# An antibody Fv against a bacterial GIY-YIG domain protein

The target is a bacterial protein containing a GIY-YIG domain, a fold commonly found in nucleases. The binding site is mostly helical and rich in arginine and lysine, with an exposed tryptophan among them.

Target sequence: MTDRWYLYLVRTASGNLYTGITTDVERRFAEHQAGAPKGARSLRGKGPLTLVFQTTAGDRSRALKLEWQLKRWPKARKEALINGEFSLPDGA

Starting Fv: VH: EVQLQESGAELVRPGTSVKMSCKAAGYTFTDYPTGWVKQRPGHGLEWIGDILPLAGAANYNEKFKGKATLTADTSSSTAYMQLSSLTSEDSALYYCARLDVGDDDTFDYWGQGTLVTVSA VL: DIVMTQSPASLSASVGETVTITCRASENNGLDVTWYQQKQGKSPQLLVYNTKDLEEGVPSRFSGSGSGTQFSLKINSLQPEDFGSYYCQHSLYGRLTFGTGTKLEIK

Structure prediction before any mutation:
Amino acid sequence: MTDRWYLYLVRTASGNLYTGITTDVERRFAEHQAGAPKGARSLRGKGPLTLVFQTTAGDRSRALKLEWQLKRWPKARKEALINGEFSLPDGA
Amino acid sequence: EVQLQESGAELVRPGTSVKMSCKAAGYTFTDYPTGWVKQRPGHGLEWIGDILPLAGAANYNEKFKGKATLTADTSSSTAYMQLSSLTSEDSALYYCARLDVGDDDTFDYWGQGTLVTVSA
Amino acid sequence: DIVMTQSPASLSASVGETVTITCRASENNGLDVTWYQQKQGKSPQLLVYNTKDLEEGVPSRFSGSGSGTQFSLKINSLQPEDFGSYYCQHSLYGRLTFGTGTKLEIK
């Protein structure tokens, strides 16, 4: 059975967006909220954090590609995705 | 152990092109973007761009669009940078470095640098 | 793009002194900075990430601080191996900017 990966966005207290991938969004977000040692270095001390988007991303290779692509997006494009103005391509 | 091994020094003429390589070892090459950084003697560091091997598309500093072309070969775990239309301003030390996927845009491992000298 | 300006550009100091290097961002985006150390003739090495967190193996005499547009790297009780160049780095929307650099020389 192929592992199912998810792409997600977290909003910091300042309103900035973090792009991540994981197999378990609830667990990973809790790790970010808890901070060190498991939370992402760039999110430590940036709370309160809000999980603002998640979607299926397919296998690990596709999820990594999506994460890399989205990290290069301007904030306005990420906000449009969050608001449902468009959808990411189906990984299947 | 993570290692990035860059190709050897290049002495080249103005108006030509040069292609340098960065061979990755000790990690899964396709999991991390590879970035490129320019350092002129006595100057600071300047980000050129980065590439995620499976994406096939590079992310460029606007200043280097048209100057630098980034590619990657997943079968050899090697990233490449080509510099075109060389001038004396392109004489520099060029580093490749691994971007940490788990952290936002942090270069955690660096190659030894490729020295490019453009001389008539 | 964000401009990262370091001060001072060059600094002479003696072993045992404490020095502070600053890095100023042209705008506040609420994000952190990374510091790199580059010893003469060597590649840069990751020193501090997330503004204040030391990379594995970095001595505790180094400390990072700051927020908003002002960030600092402090080196307590300088050692001979600390001389070299220091760079801050910021990233925003996949665009990376290094600071202008600070060369730390032995006096």

The structures and binding effects described here, however plausible, are computed and not measured. Numbering is sequential along each chain. Antibody residues are labelled heavy or light, and unlabelled residues are the target's. Each mutant is built from and compared with the reference, the best design so far.

## The heavy chain and the Trp68 helix

The first mutant changes heavy proline 33 to tyrosine and heavy leucine 52 to glutamate. Both original residues rest against Trp68. In the prediction, the pair seems to diminish affinity sharply. No reliable pose emerges, perhaps because added bulk or charge disrupts this nonpolar contact.

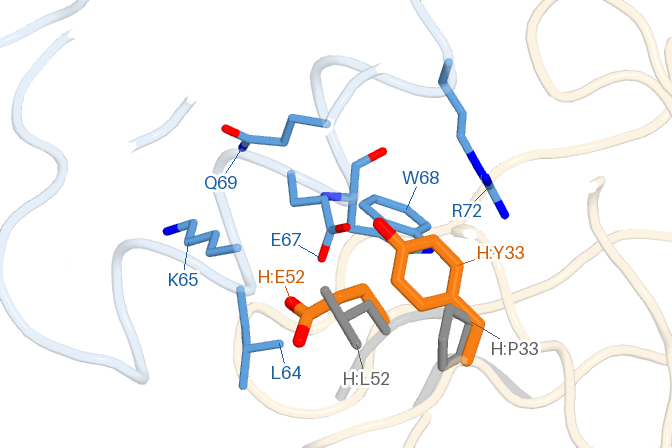
Heavy proline 33 to tyrosine and leucine 52 to glutamate near Trp68, overlaid on the earlier pose, with old side chains gray, new ones orange and target residues blue. The close-ups each come from a single predicted structure, whose polar contacts are dashed; some don't hold up in repeat predictions, and the text doesn't count them.

Next, heavy leucine 52 to arginine accompanies heavy aspartate 105 to glutamine, whose original side chain grazes Arg72. This is expected to weaken binding greatly. The pose is again uncertain, and both substitutions make the binder more positive, which may suit this basic surface poorly.

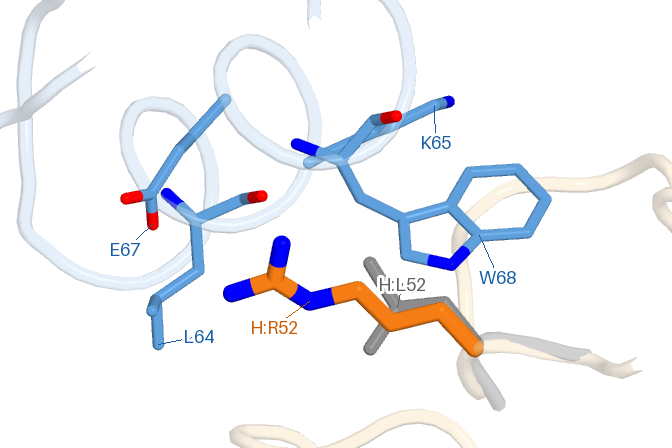
Heavy leucine 52 to arginine near Glu67 and Trp68, overlaid on the earlier pose.

Heavy leucine 54 to glycine and light leucine 31 to isoleucine replace residues that only brush the target, the former at Ser61 and Lys65, the latter at Asn16. Predicted binding is about level with the reference, which stays. The glycine makes no lasting contact and the isoleucine still skims Asn16, suggesting little was at stake.

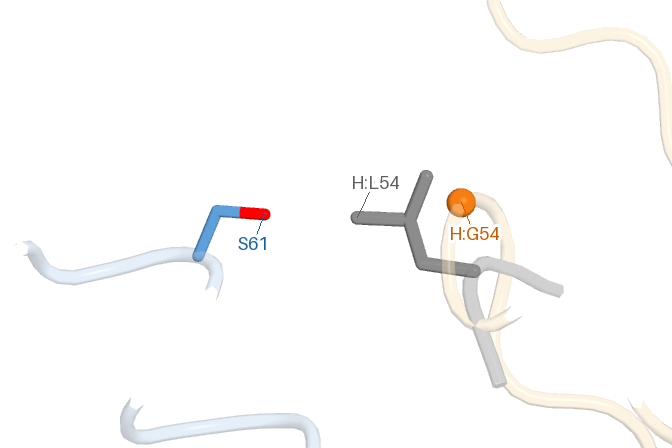
Heavy leucine 54 to glycine beside Ser61.

Heavy valine 101 to phenylalanine alters a residue whose backbone hydrogen-bonds to Lys71. Relative to the reference, this mutant probably binds better in the model, and it becomes the new reference. The hydrogen bond survives while the ring packs against Glu67 and Trp68, likely covering surface that valine cannot reach.

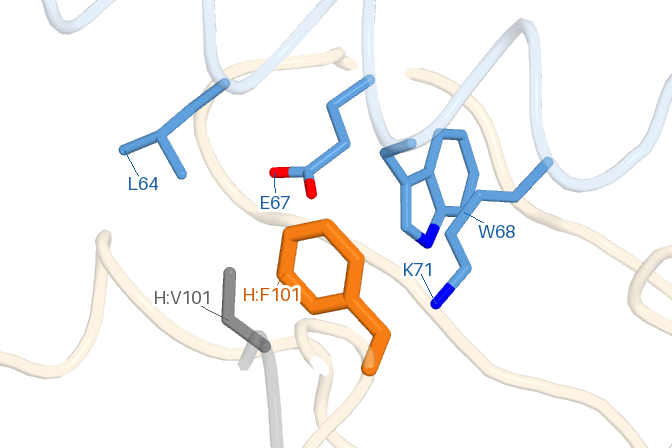
Heavy valine 101 to phenylalanine among Leu64, Glu67, Trp68 and Lys71.

## Arg41 and the light-chain loops

Heavy aspartate 103 to glutamine is paired with light asparagine 50 to lysine. Both originals contact Arg41 and hydrogen-bond to its backbone, and the aspartate also bonds to Ser42. The pair seems to diminish predicted affinity severely. No dependable pose forms; removing an acid and adding a base beside an arginine is a plausible cause.

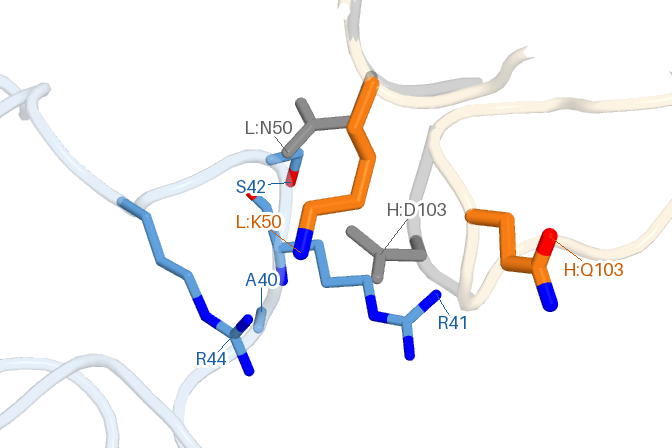
Heavy aspartate 103 to glutamine and light asparagine 50 to lysine near Arg41 and Ser42, overlaid on the earlier pose.

Light glycine 30 to aspartate and light tyrosine 93 to aspartate come together. The glycine barely reaches Asn16 and Lys46, while the tyrosine lies against Lys75. The pair is expected to improve binding greatly and is carried forward. Light Asp30 hydrogen-bonds to Ser14 and packs against Lys46, and light Asp93 meets Trp73 and Pro74 and forms a salt bridge with Lys78. Both acids plausibly complement the nearby lysines, though their shares cannot be separated.

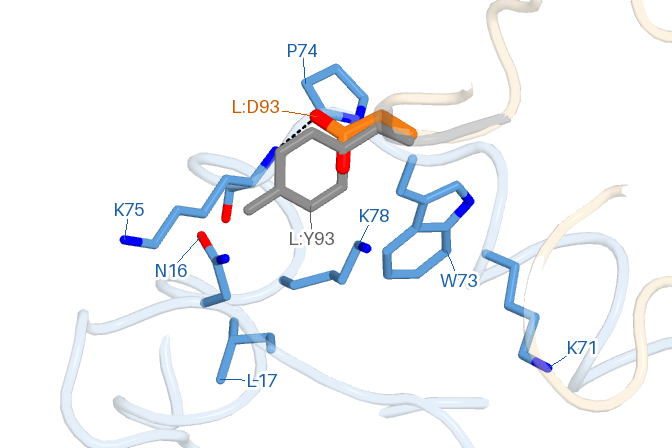
Light tyrosine 93 to aspartate near Trp73, Pro74, Lys75 and Lys78.

## The surroundings of Trp68 and Arg41

Heavy leucine 52 to tryptophan revisits the Trp68 contact, while light tyrosine 49 to histidine replaces a framework residue that packs and hydrogen-bonds with Arg41. Computed binding falls below the reference. The tryptophan reaches Leu64, Lys65 and Trp68, but the histidine loses touch with the target. A looser hold on Arg41 may outweigh the extra packing.

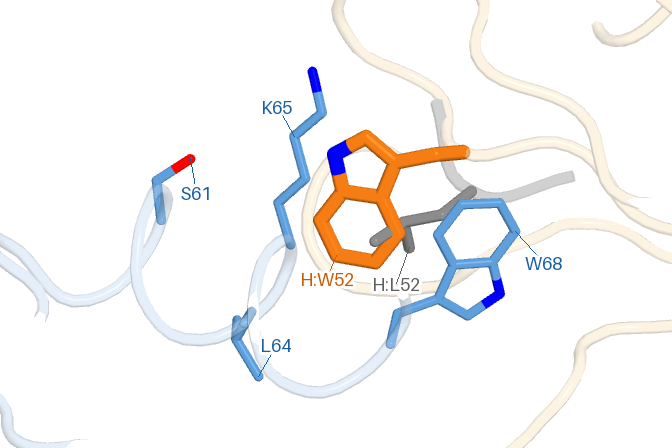
Heavy leucine 52 to tryptophan beside Leu64, Lys65 and Trp68.

Heavy alanine 57 to tyrosine enlarges a residue that hardly touches Trp68. Relative to the reference, it is predicted to bind worse. The ring contacts Lys65, Trp68 and Gln69, yet heavy Ala55 leaves Trp68 and packing on Ser42 and Lys46 is lost. The bulk may nudge the whole Fv aside.

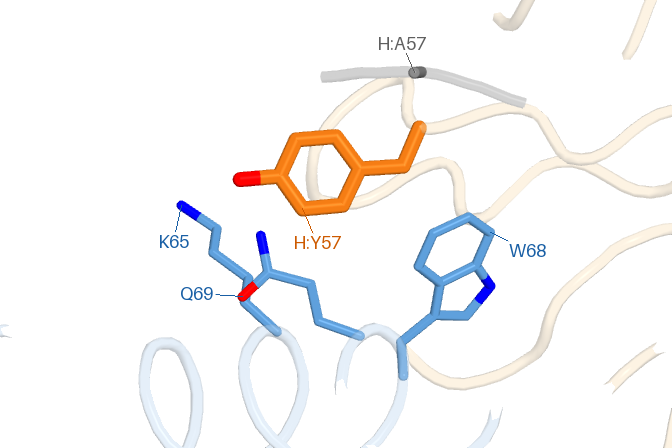
Heavy alanine 57 to tyrosine near Lys65, Trp68 and Gln69, with the old binder overlaid on the new pose.

Heavy aspartate 103 to asparagine joins light asparagine 50 to arginine. The aspartate nestles against Ala40, Arg41 and Ser42, and the original asparagine packs against Arg41. Modelled affinity seems to drop steeply. Heavy Asn103 makes no stable contact, and light Arg50 brings positive charge close to Arg41, so lost hydrogen bonds and repulsion may both contribute.

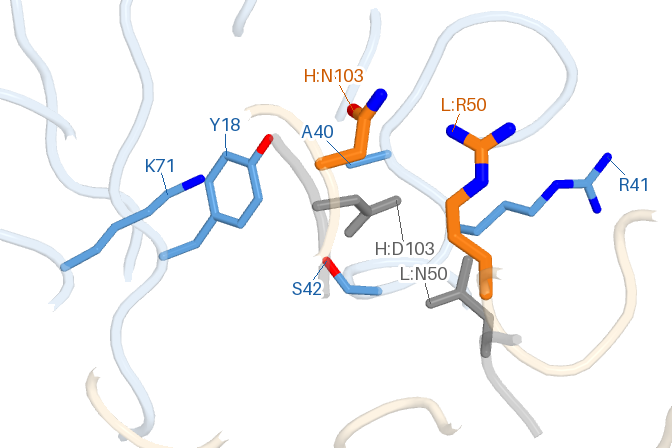
Heavy aspartate 103 to asparagine and light asparagine 50 to arginine around Ala40, Arg41 and Ser42.

Heavy alanine 57 to phenylalanine, at the edge of Trp68, comes with light aspartate 32 to glutamate, at a salt bridge to Lys46. This is expected to weaken binding. The bridge persists and the ring meets Trp68 and Gln69, but packing on Ser42 and Lys46 is lost as it was with tyrosine, again suggesting an awkward fit for a ring.

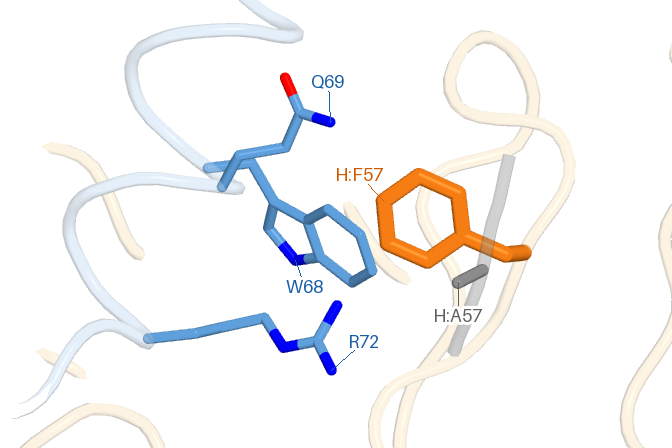
Heavy alanine 57 to phenylalanine near Trp68, Gln69 and Arg72.

Heavy leucine 52 to arginine returns, now with light tyrosine 49 to serine, changing contacts to Trp68 and Arg41 respectively. Predicted binding is far below the reference. The arginine pairs with Glu67 but sits near the like-charged Lys71, and the serine scarcely reaches Arg41. Repulsion and lost packing likely outweigh the new salt bridges.

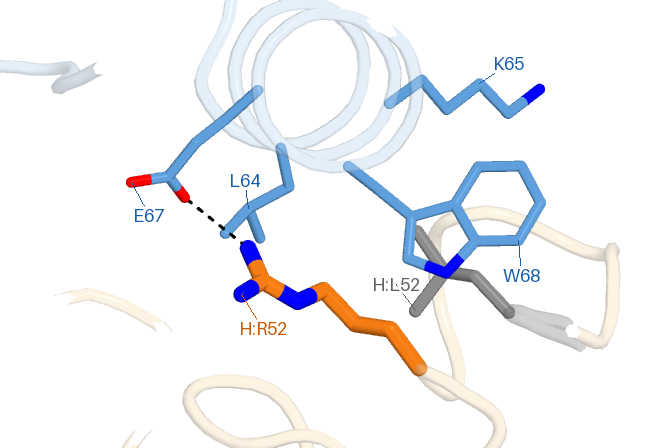
Heavy leucine 52 to arginine among Leu64, Lys65, Glu67 and Trp68.

Heavy aspartate 103 to valine removes the side chain bonded to Arg41 and Ser42, while light aspartate 32 to glutamate lengthens the partner of Lys46. Relative to the reference, the modelled mutant probably binds much worse. The glutamate keeps its bridge, but valine, whose side chain cannot hydrogen-bond, loses steady contact, the likelier cause.

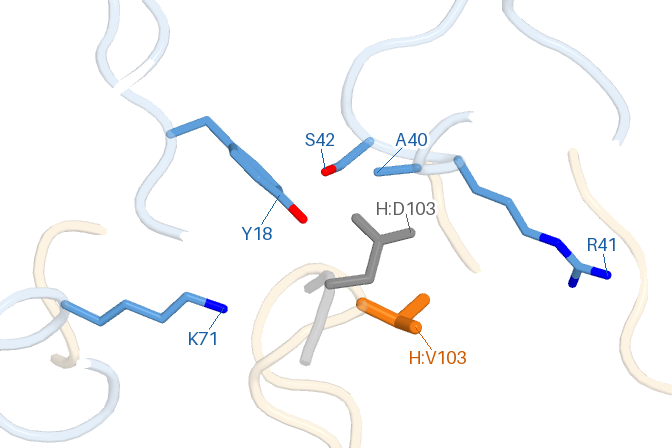
Heavy aspartate 103 to valine near Ala40, Arg41 and Ser42.

## Polar contacts across the site

Light aspartate 30 to methionine and light aspartate 53 to threonine remove two acids, one touching Ser14 and Lys46, the other salt-bridged to Arg41. In the model, this seems to diminish affinity. Methionine keeps only packing on Ser14, and threonine makes no lasting contact. The lost polar interactions probably matter, though neither substitution is isolated.

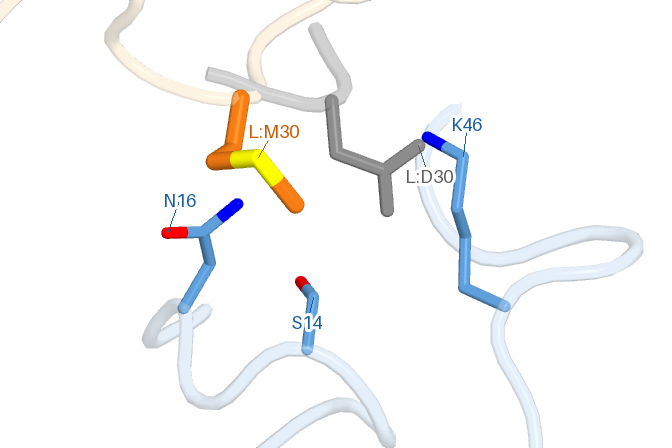
Light aspartate 30 to methionine near Ser14, Asn16 and Lys46.

Heavy aspartate 103 to glutamine is combined with heavy aspartate 104 to histidine. The former aspartate grips Arg41 and Ser42, while the latter grazes Ser42. Binding is expected to weaken greatly. Glutamine retains just a backbone hydrogen bond to Ser42, and histidine has no steady partner. Every replacement at heavy 103 fares badly, always alongside another substitution, suggesting a need for a short acid.

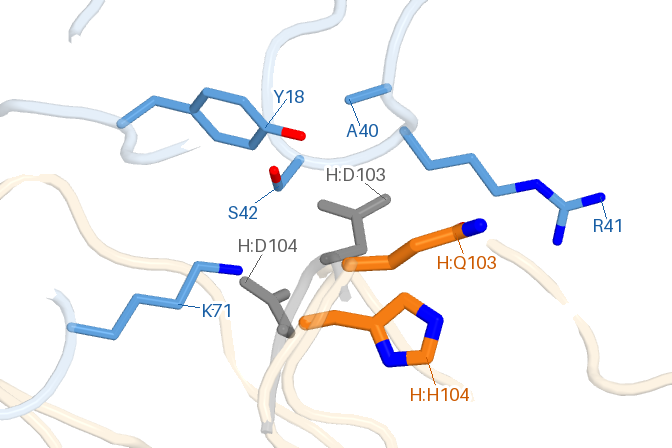
Heavy aspartate 103 to glutamine and aspartate 104 to histidine near Arg41 and Ser42.

Heavy aspartate 31 to glutamate and light aspartate 53 to asparagine alter salt bridges to Arg60 and Arg41 respectively. Predicted binding rises above the reference, and both are kept. The glutamate holds Arg60 and also reaches Leu64, while the asparagine still packs against Arg41 without the bridge. The added reach may help, but the bridge from light Asp32 to Lys46 also disappears, so contacts explain the gain only partly.

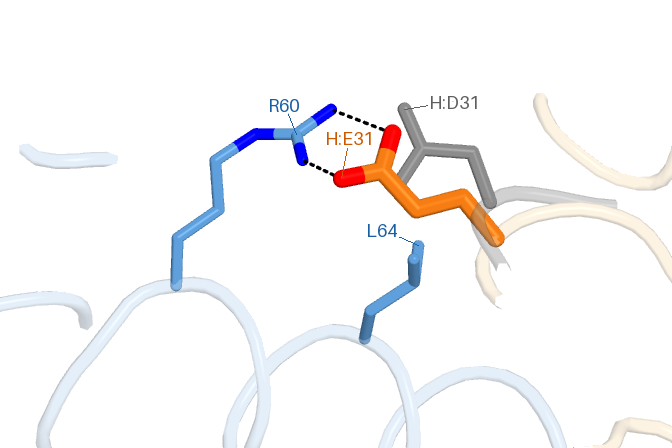
Heavy aspartate 31 to glutamate beside Arg60 and Leu64.

Heavy asparagine 59 to valine changes a residue lying against Trp68 and Arg72. Relative to the reference, it is predicted to bind far worse. Valine touches the same pair, but heavy Asp50 loses its hydrogen bond to Trp68 and heavy Asp105 its salt bridge to Arg72. The asparagine may support this polar network.

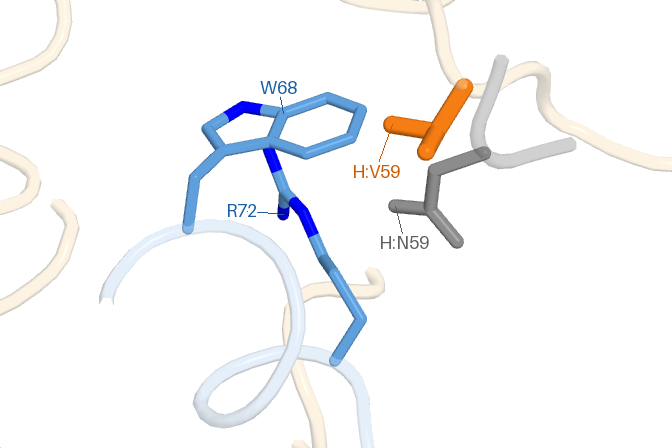
Heavy asparagine 59 to valine beside Trp68 and Arg72.

## The interface as a whole

The best design carries heavy Glu31 and Phe101 with light Asp30, Asn53 and Asp93. It has a confidently modelled interface and is predicted to bind far better than the starting Fv.

Final Fv: VH: EVQLQESGAELVRPGTSVKMSCKAAGYTFTEYPTGWVKQRPGHGLEWIGDILPLAGAANYNEKFKGKATLTADTSSSTAYMQLSSLTSEDSALYYCARLDFGDDDTFDYWGQGTLVTVSA VL: DIVMTQSPASLSASVGETVTITCRASENNDLDVTWYQQKQGKSPQLLVYNTKNLEEGVPSRFSGSGSGTQFSLKINSLQPEDFGSYYCQHSLDGRLTFGTGTKLEIK

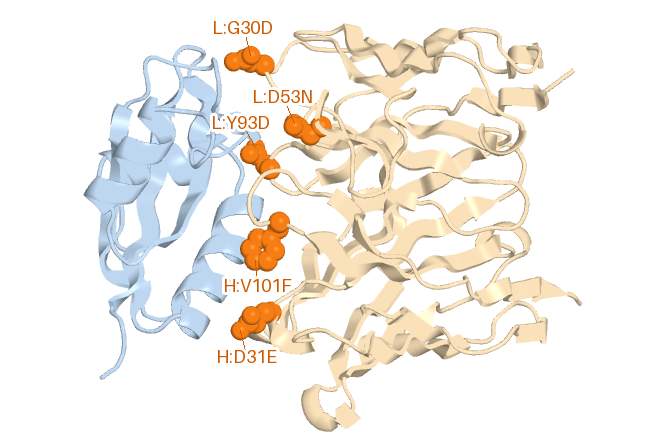
The final complex, with the target pale blue, the binder pale orange and side chains that differ from the start as orange spheres.

The predictions favor a fitted nonpolar patch on Trp68, with an aromatic ring at heavy 101, proline and leucine retained at heavy 33 and 52, and a small residue at heavy 57. Around it they favor acids facing basic residues: heavy Glu31 at Arg60, heavy Asp50 and Asp105 at Arg72, light Asp30 near Lys46 and light Asp93 at Lys78. Arg41 and Ser42 appear best served by heavy Asp103, with light Tyr49 and Asn50 packing alongside.

They disfavor added positive charge near Arg41 or Lys71, rings at heavy 57, and valine in place of the polar heavy Asn59. Extra contacts appear to help only when the surrounding interactions largely survive.